Interviewer: The target is a protein-tyrosine-phosphatase from a Cytophagales bacterium, possibly just one domain of it.

Its sequence: MKVLFVCLGNICRSPMAEGIFNKLVKERGLGQKYTSDSAGTAGYHIGELPDFRTRKICEVNATPLNHRGRKLLKEDINTFDLILAMDLMNYKDILEQLLVSDSEKSKVRIMRSYEPDGYGKEVPDPYYGDLEDFKLVYSMLENACTCMLDELELNSIE

The starting 75-residue minibinder: SEEARRKLLHSMEFFRRFMEKAARILAKLERMAREGGDDPETLEKIEEILERLVRSYRKYRSSLEKALREYRRSQ

The predicted pose of the binder on its target:
């Protein structure tokens, strides 16, 4: 199963989500079953390493990152089985930029919708914040990725 | 409040979808036991899947109970 994490710039939230998901997959011995990537709805940071604050928080939490920013591509709707939006604006941008059909809409989910208490919850953009905002985003994404992987594993048993 | 009501309804739907999925998984586990229940490797898989179901059930039940308490307080 191939998973794509999407935010605005692909340097703060979505590379962090990718790293956390890969860490969880490795810890559970599921590396042959799941792969992931991340992308941005905007091209502001193509080729850049993740934001240094993202890299610092991930390092502190033993979460390896191996990613450089890229723009979301129309072909991503075919390449990936599941596409995760960090917030509602990302969700709308994915639908628009990938020309997502009604039959494909089930591939696109809001990240925190996997949480049983996730109604209306988003992953806020920490870009203009400080290191504490990035720490909070890490905690949010860790919980959301845990809930997501739990659901994906139950779905595979059905 | 209206927001608390919407959160409760979401949690109820989430839990209902989980319970439907759990029922299908249990049916699959029953078939596994009928076809290979004496095989230690099959029994180990059944136990692992049951453990995952129970852990998910406890988490989702806890979330639903919290949503209900919040709704009651908002009345």
């Amino acid at each position: 199963m191939k998973v794509l994490f999407v935010c605005l710039g692909n340097i703060c939230r979505s590379p962090m989500a990718e790293g956390i998901f890969n860490k969880l997959v490795k810890e559970r011995g599921l590396g042959q079953k799941y792969t992931s990537d991340s992308a941005g709805t905007a091209g502001y940071h193509i080729g850049e390493l993740p934001d240094f604050r993202t890299r610092k928080i991930c390092e502190v939490n033993a979460t390896p990152l191996n990613h450089r920013g890229r723009k979301l591509l129309k072909e991503d709707i075919n390449t990936f089985d599941l596409i995760l939006a960090m917030d509602l604006m990302n969700y709308k941008d994915i639908l628009e930029q990938l020309l997502v059909s009604d039959s494909e809409k089930s591939k696109v989910r809001i990240m925190r919708s996997y949480e049983p208490d996730g109604y209306g919850k988003e992953v806020p953009d920490p870009y203009y914040g400080d290191l504490e905002d990035f720490k909070l985003v890490y905690s949010m994404l860790e919980n959301a990725c845990t809930c997501m992987l739990d659901e994906l594993e139950l779905n595979s048993i059905e | 409040s209206e927001e608390a009501r919407r959160k409760l309804l979401h949690s109820m739907e989430f839990f209902r979808r989980f319970m439907e999925k759990a029922a299908r998984i249990l049916a699959k586990l029953e078939r596994m036991a009928r076809e290979g229940g004496d095989d230690p490797e099959t029994l180990e898989k059944i136990e692992e899947i049951l453990e995952r179901l129970v852990r998910s059930y406890r988490k989702y039940r806890s979330s639903l109970e919290k949503a209900l308490r919040e709704y009651r307080r908002s009345q």

Where do they meet?

Designer: Two binder helices cover the target's stretch from S113 to Y119, largely loop, and its helical C-terminal region, around D150 to E158. Every structure and binding effect here is computed, not measured.

Interviewer: Take the binder substitutions F18->L + L53->H + Y60->F. F18, in helix 1, rests on target L154; in helix 2, L53 grazes L154 and Y60 touches P116. Is this likely to hurt binding?

Designer: Yes, it likely does. The mutant has no reliable placement, so the cause is unclear. The starting design remains the parent, our best so far.

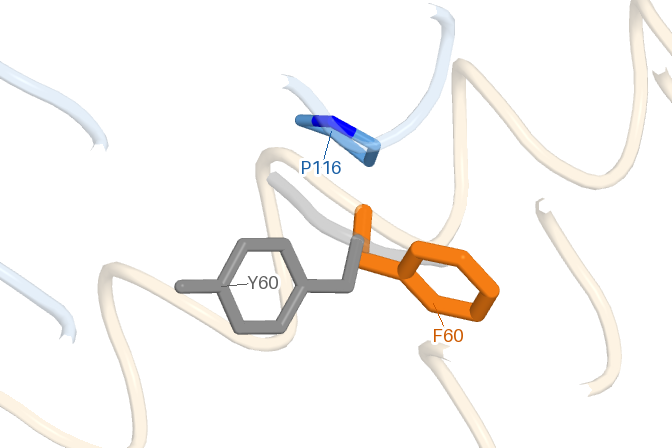
Y60->F overlaid on the parent's pose near P116, with the old side chain gray, the new orange and target residues blue. Throughout, dashed lines are the polar contacts of just the one model drawn; the discussion ignores those that don't recur across predictions.

Interviewer: Does F14->I + R24->E + L53->I improve affinity? In helix 1, F14 lies against target Y114, E115 and P116, and R24 pairs with E158. L53 skims L154.

Designer: No, predicted affinity drops, and the pose is uncertain. A glutamate might repel E158, but that substitution isn't isolated.

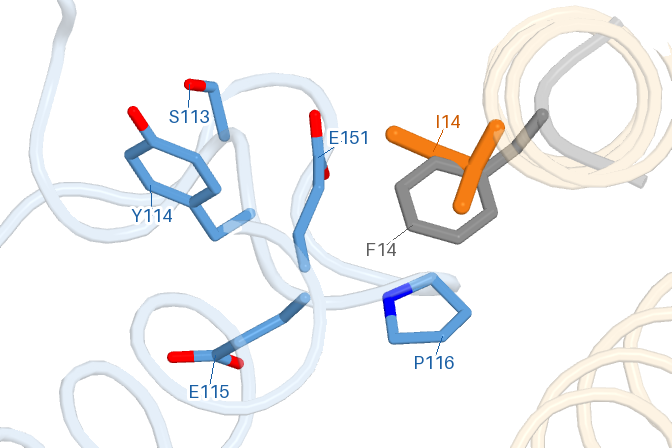
F14->I beside target S113 to P116 and E151.

Interviewer: Helix 1's K21 touches target L154 and E158 and hydrogen-bonds to N155. Weaker or stronger with K21->R?

Designer: Weaker, by prediction, with no dependable pose. The charge is unchanged, so perhaps arginine's bulkier tip fits poorly.

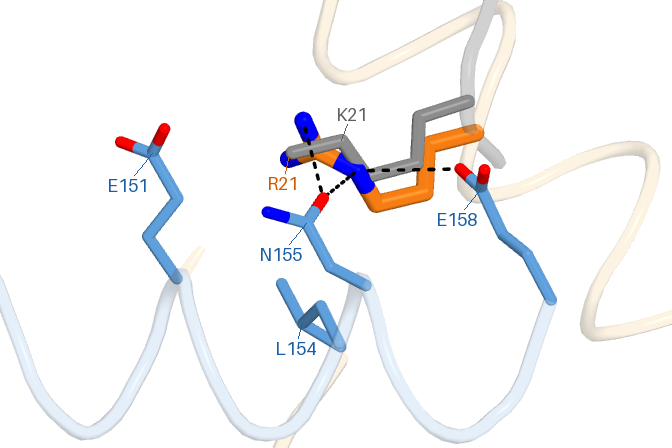
K21->R among target E151, L154, N155 and E158.

Interviewer: How would you classify F14->L + Y60->R + S63->Y? All three original residues touch target P116, S63 from helix 2.

Designer: Affinity-reducing, in the prediction. Remodelling so much around one proline may spoil the fit, but there is no trustworthy structure to check.

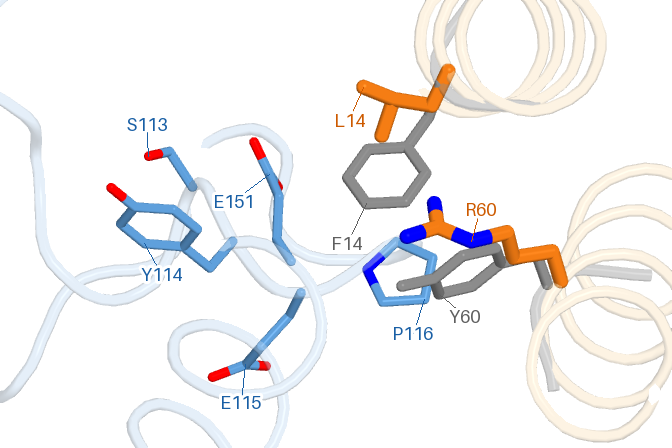
F14->L + Y60->R overlaid on the parent's pose, with target S113 to P116 and E151.

Interviewer: F14->L + I49->L + K59->R changes the ring by target P116 and two helix 2 residues: I49 touches I157, and K59 forms a salt bridge with D150. A better binder?

Designer: No, predicted worse, again without a settled pose. Losing F14 is a recurring suspect, though unproven.

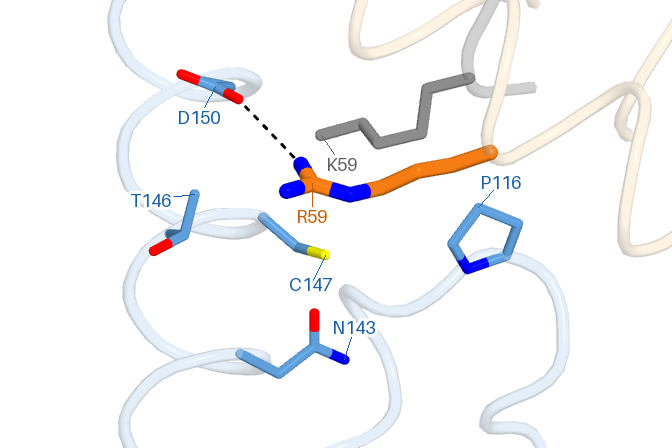
K59->R with target P116, N143, T146, C147 and D150.

Interviewer: Helix 2's R52 hardly reaches target E153 and I157. Better or worse after R52->L?

Designer: Better, as modelled, and it becomes the parent. Leucine nestles against D150, E153 and L154, probably burying more nonpolar surface. Binder K59 now touches C147, and binder R55 bridges to D150, though it also nears the target's like-charged R28.

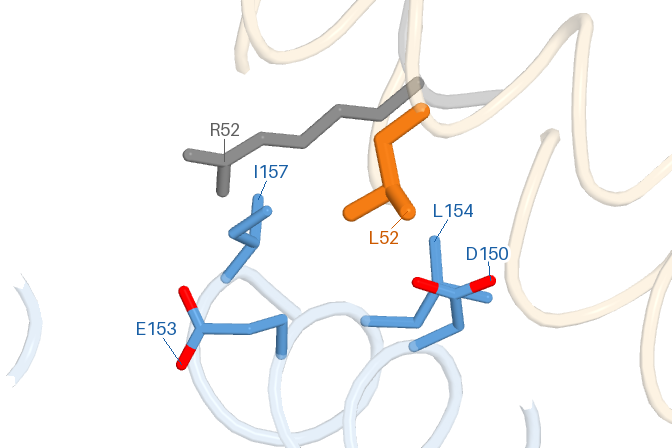
R52->L with target D150, E153, L154 and I157.

Interviewer: Helix 1's H10 leans on target Y119. Would H10->W hurt the interaction?

Designer: No, it should help, and it is carried forward. Tryptophan covers S113, G118 and Y119 and hydrogen-bonds to the backbone of E115 and P116. Binder S11 also bonds to P116's backbone. The larger ring seems to fill the loop while supplying a hydrogen-bond donor.

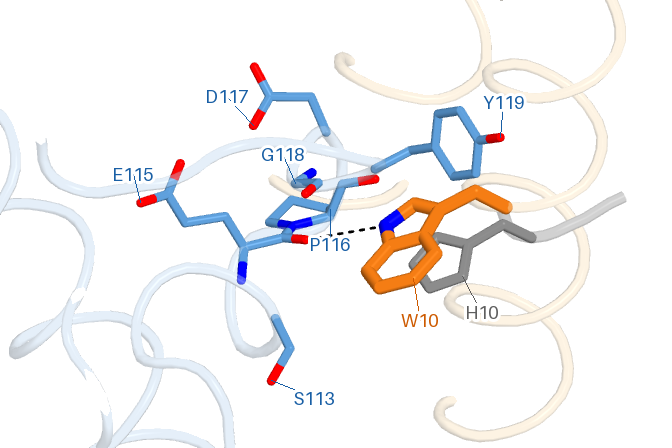
H10->W with target S113 and E115 to Y119.

Interviewer: Helix 2's S56 only brushes target D150 and L154. Does S56->H improve affinity?

Designer: No, computed affinity drops. Histidine touches both, but binder L52 loses D150 and W10 loses its hydrogen bonds. The ring may be crowding the interface.

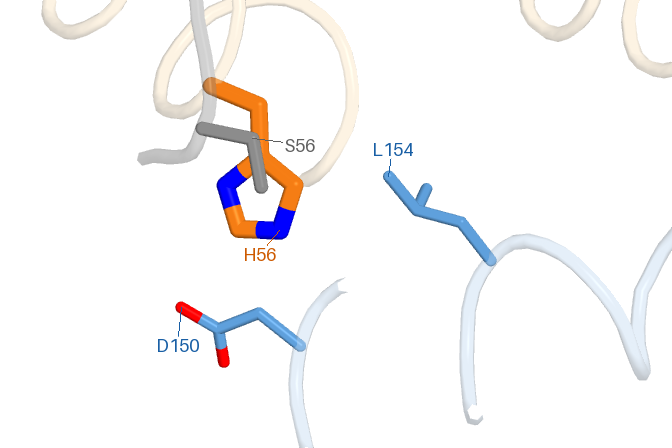
S56->H beside target D150 and L154.

Interviewer: Weaker or stronger with F14->D alone, replacing the ring against target Y114, E115 and P116?

Designer: Much weaker, the prediction says. Aspartate scarcely reaches P116, binder R6 and K7 leave Y119, and W10 leaves S113. A short, charged side chain presumably cannot replace a broad nonpolar face.

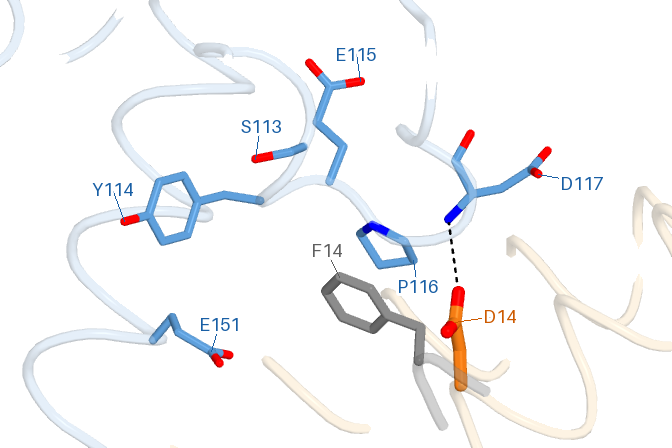
F14->D with target S113 to D117 and E151.

Interviewer: Classify F14->A + R55->K. That changes the same ring, plus helix 2's arginine between target D150 and R28.

Designer: Predicted to reduce affinity. Lysine keeps both charge interactions, and binder R24 gains packing on E158. But alanine makes no lasting contact, and W10 and S11 each lose a hydrogen bond to the loop. The missing ring is the likelier cause.

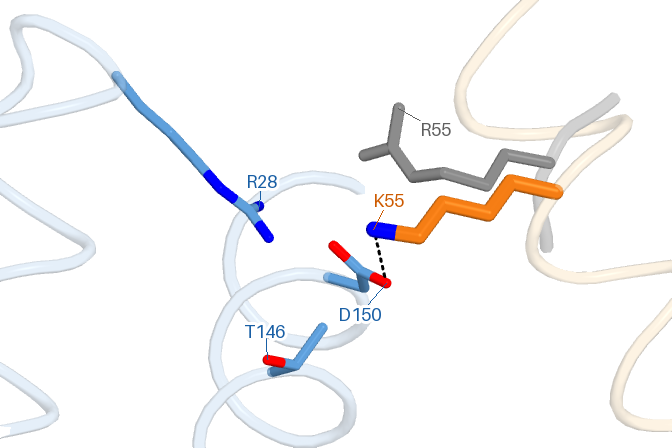
R55->K with target R28, T146 and D150.

Interviewer: Binder S63 now touches target P116 and hydrogen-bonds to its backbone. Is S63->D the better binder?

Designer: No, predicted worse. Aspartate touches P116 and D117 but cannot donate that bond, and probably repels D117. Binder K59 trades its D150 salt bridge for contact with P116, and W10 loses its bond to E115.

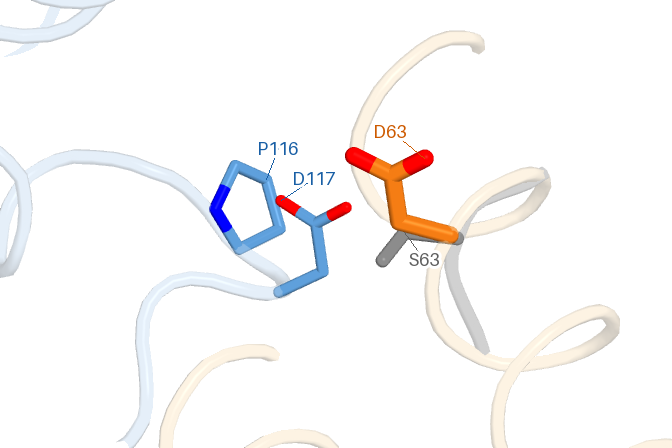
S63->D beside target P116 and D117.

Interviewer: Binder K59 touches target C147 and pairs with D150, while Y60 meets P116. Better or worse after K59->R + Y60->N?

Designer: Better, by prediction, making this the parent. Both keep those contacts; binder S63 gains D117, while W10 loses its bond to E115. That hardly explains the gain, and neither substitution can claim it alone.

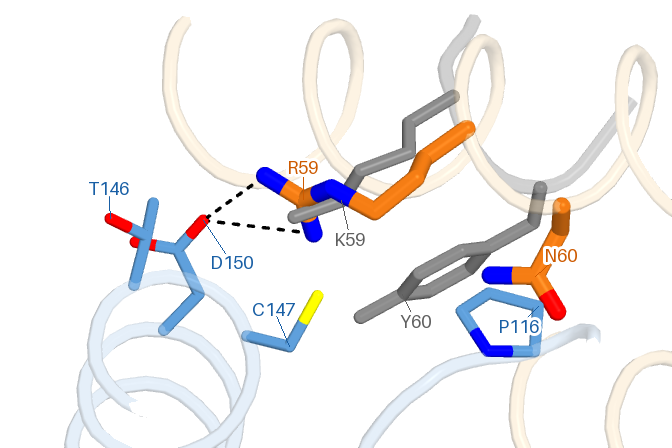
K59->R + Y60->N with target P116, T146, C147 and D150.

Interviewer: Is R6->G + R55->K likely to hurt? Helix 1's R6 rests on target Y119, and R55 pairs with D150 near R28.

Designer: No, the interaction probably stays about the same, so the parent stands. Glycine nearly loses Y119, lysine behaves like arginine, and W10 regains its bond to E115. R6's packing may be dispensable.

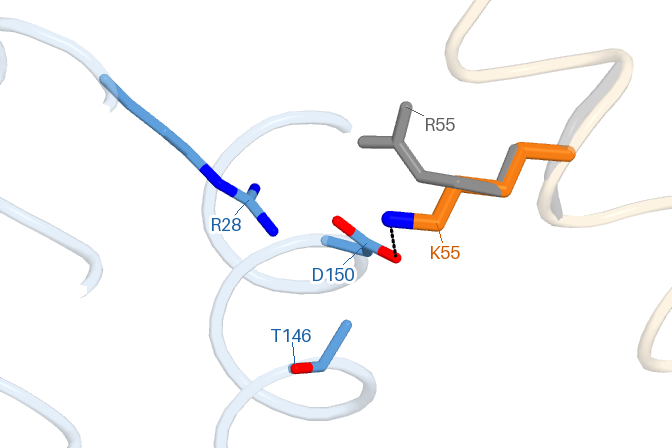
R55->K between target R28, T146 and D150.

Interviewer: Does E3->L + R55->K + S56->V improve affinity? Helix 1's E3 has no stable contact, R55 pairs with target D150, and S56 grazes D150 and L154.

Designer: Yes, predicted affinity improves, and all three enter the parent. L3 reaches Y119, K55 keeps the salt bridge, and V56 packs against D150 and L154. W10's bond to E115 returns, though N60 leaves P116 and S63 stops packing on D117. Added nonpolar contact plausibly helps, with compact valine fitting where histidine may crowd, but no substitution is isolated.

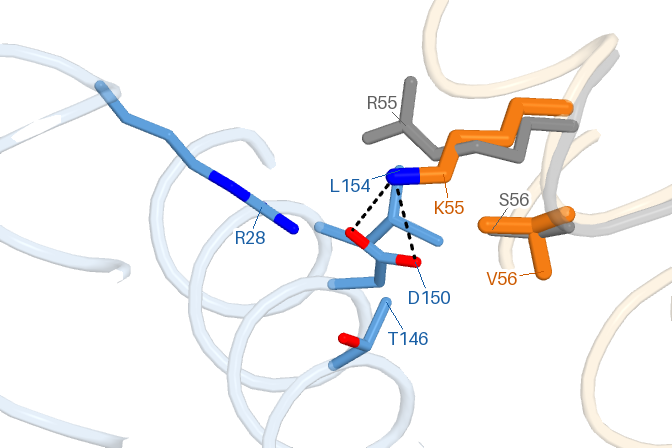
R55->K + S56->V with target R28, T146, D150 and L154.

Interviewer: Helix 2's R73 makes no lasting target contact. Weaker or stronger with R73->A?

Designer: Neither, as computed. Alanine makes none either, which presumably explains it. The parent stays.

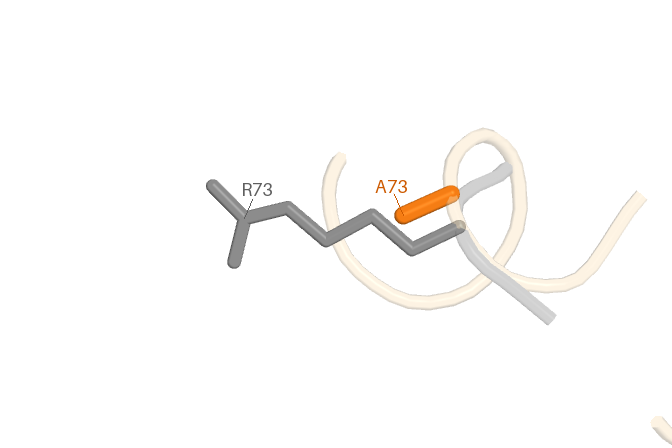
R73->A, with no target residue near enough to draw.

Interviewer: Helix 2's K45 also lacks a steady contact. How would you classify K45->R?

Designer: Neutral, by prediction, so it isn't kept. Arginine just skims target I157, apparently too lightly to matter.

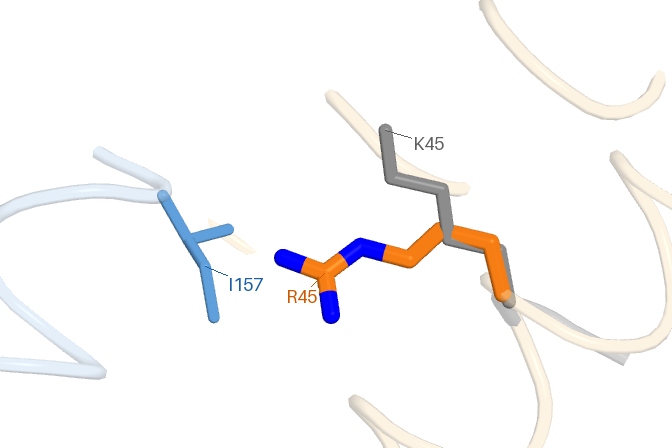
K45->R near target I157.

Interviewer: Which design comes out best overall?

Designer: The one carrying E3->L + H10->W + R52->L + R55->K + S56->V + K59->R + Y60->N. It is predicted to bind far better than the start, with a confidently modelled interface.

Its sequence: SELARRKLLWSMEFFRRFMEKAARILAKLERMAREGGDDPETLEKIEEILELLVKVYRRNRSSLEKALREYRRSQ

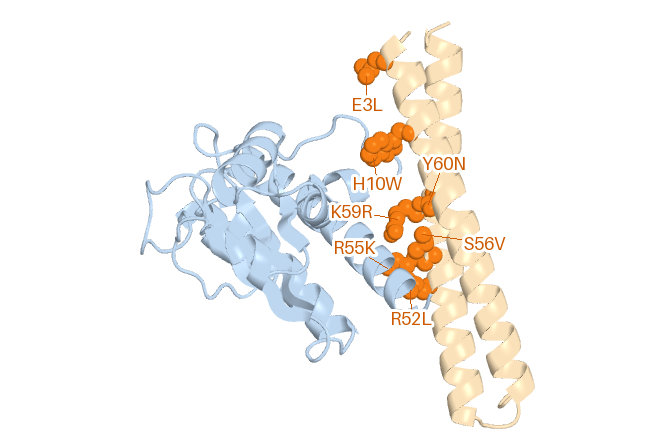
The final complex, with the target pale blue, the binder pale orange and side chains differing from the start as orange spheres.

Interviewer: What does this target want from a binder?

Designer: At the target's loop, the predictions favor large aromatics at binder positions 10 and 14, tryptophan and phenylalanine, with serines at 11 and 63 bonding to the backbone. Around target L154 and I157, they favor nonpolar packing, most clearly from L52, alongside F18, I25, I49 and L53. L3 and V56 fit the same nonpolar theme, though they only come as part of a group. Positive side chains at binder 55 and 59 meet D150, R24 meets E158, and K21 bonds to N155.

The predictions argue against aspartate at 14 or 63, histidine at 56 and arginine at 21, and every mutant that gives up F14 fares worse.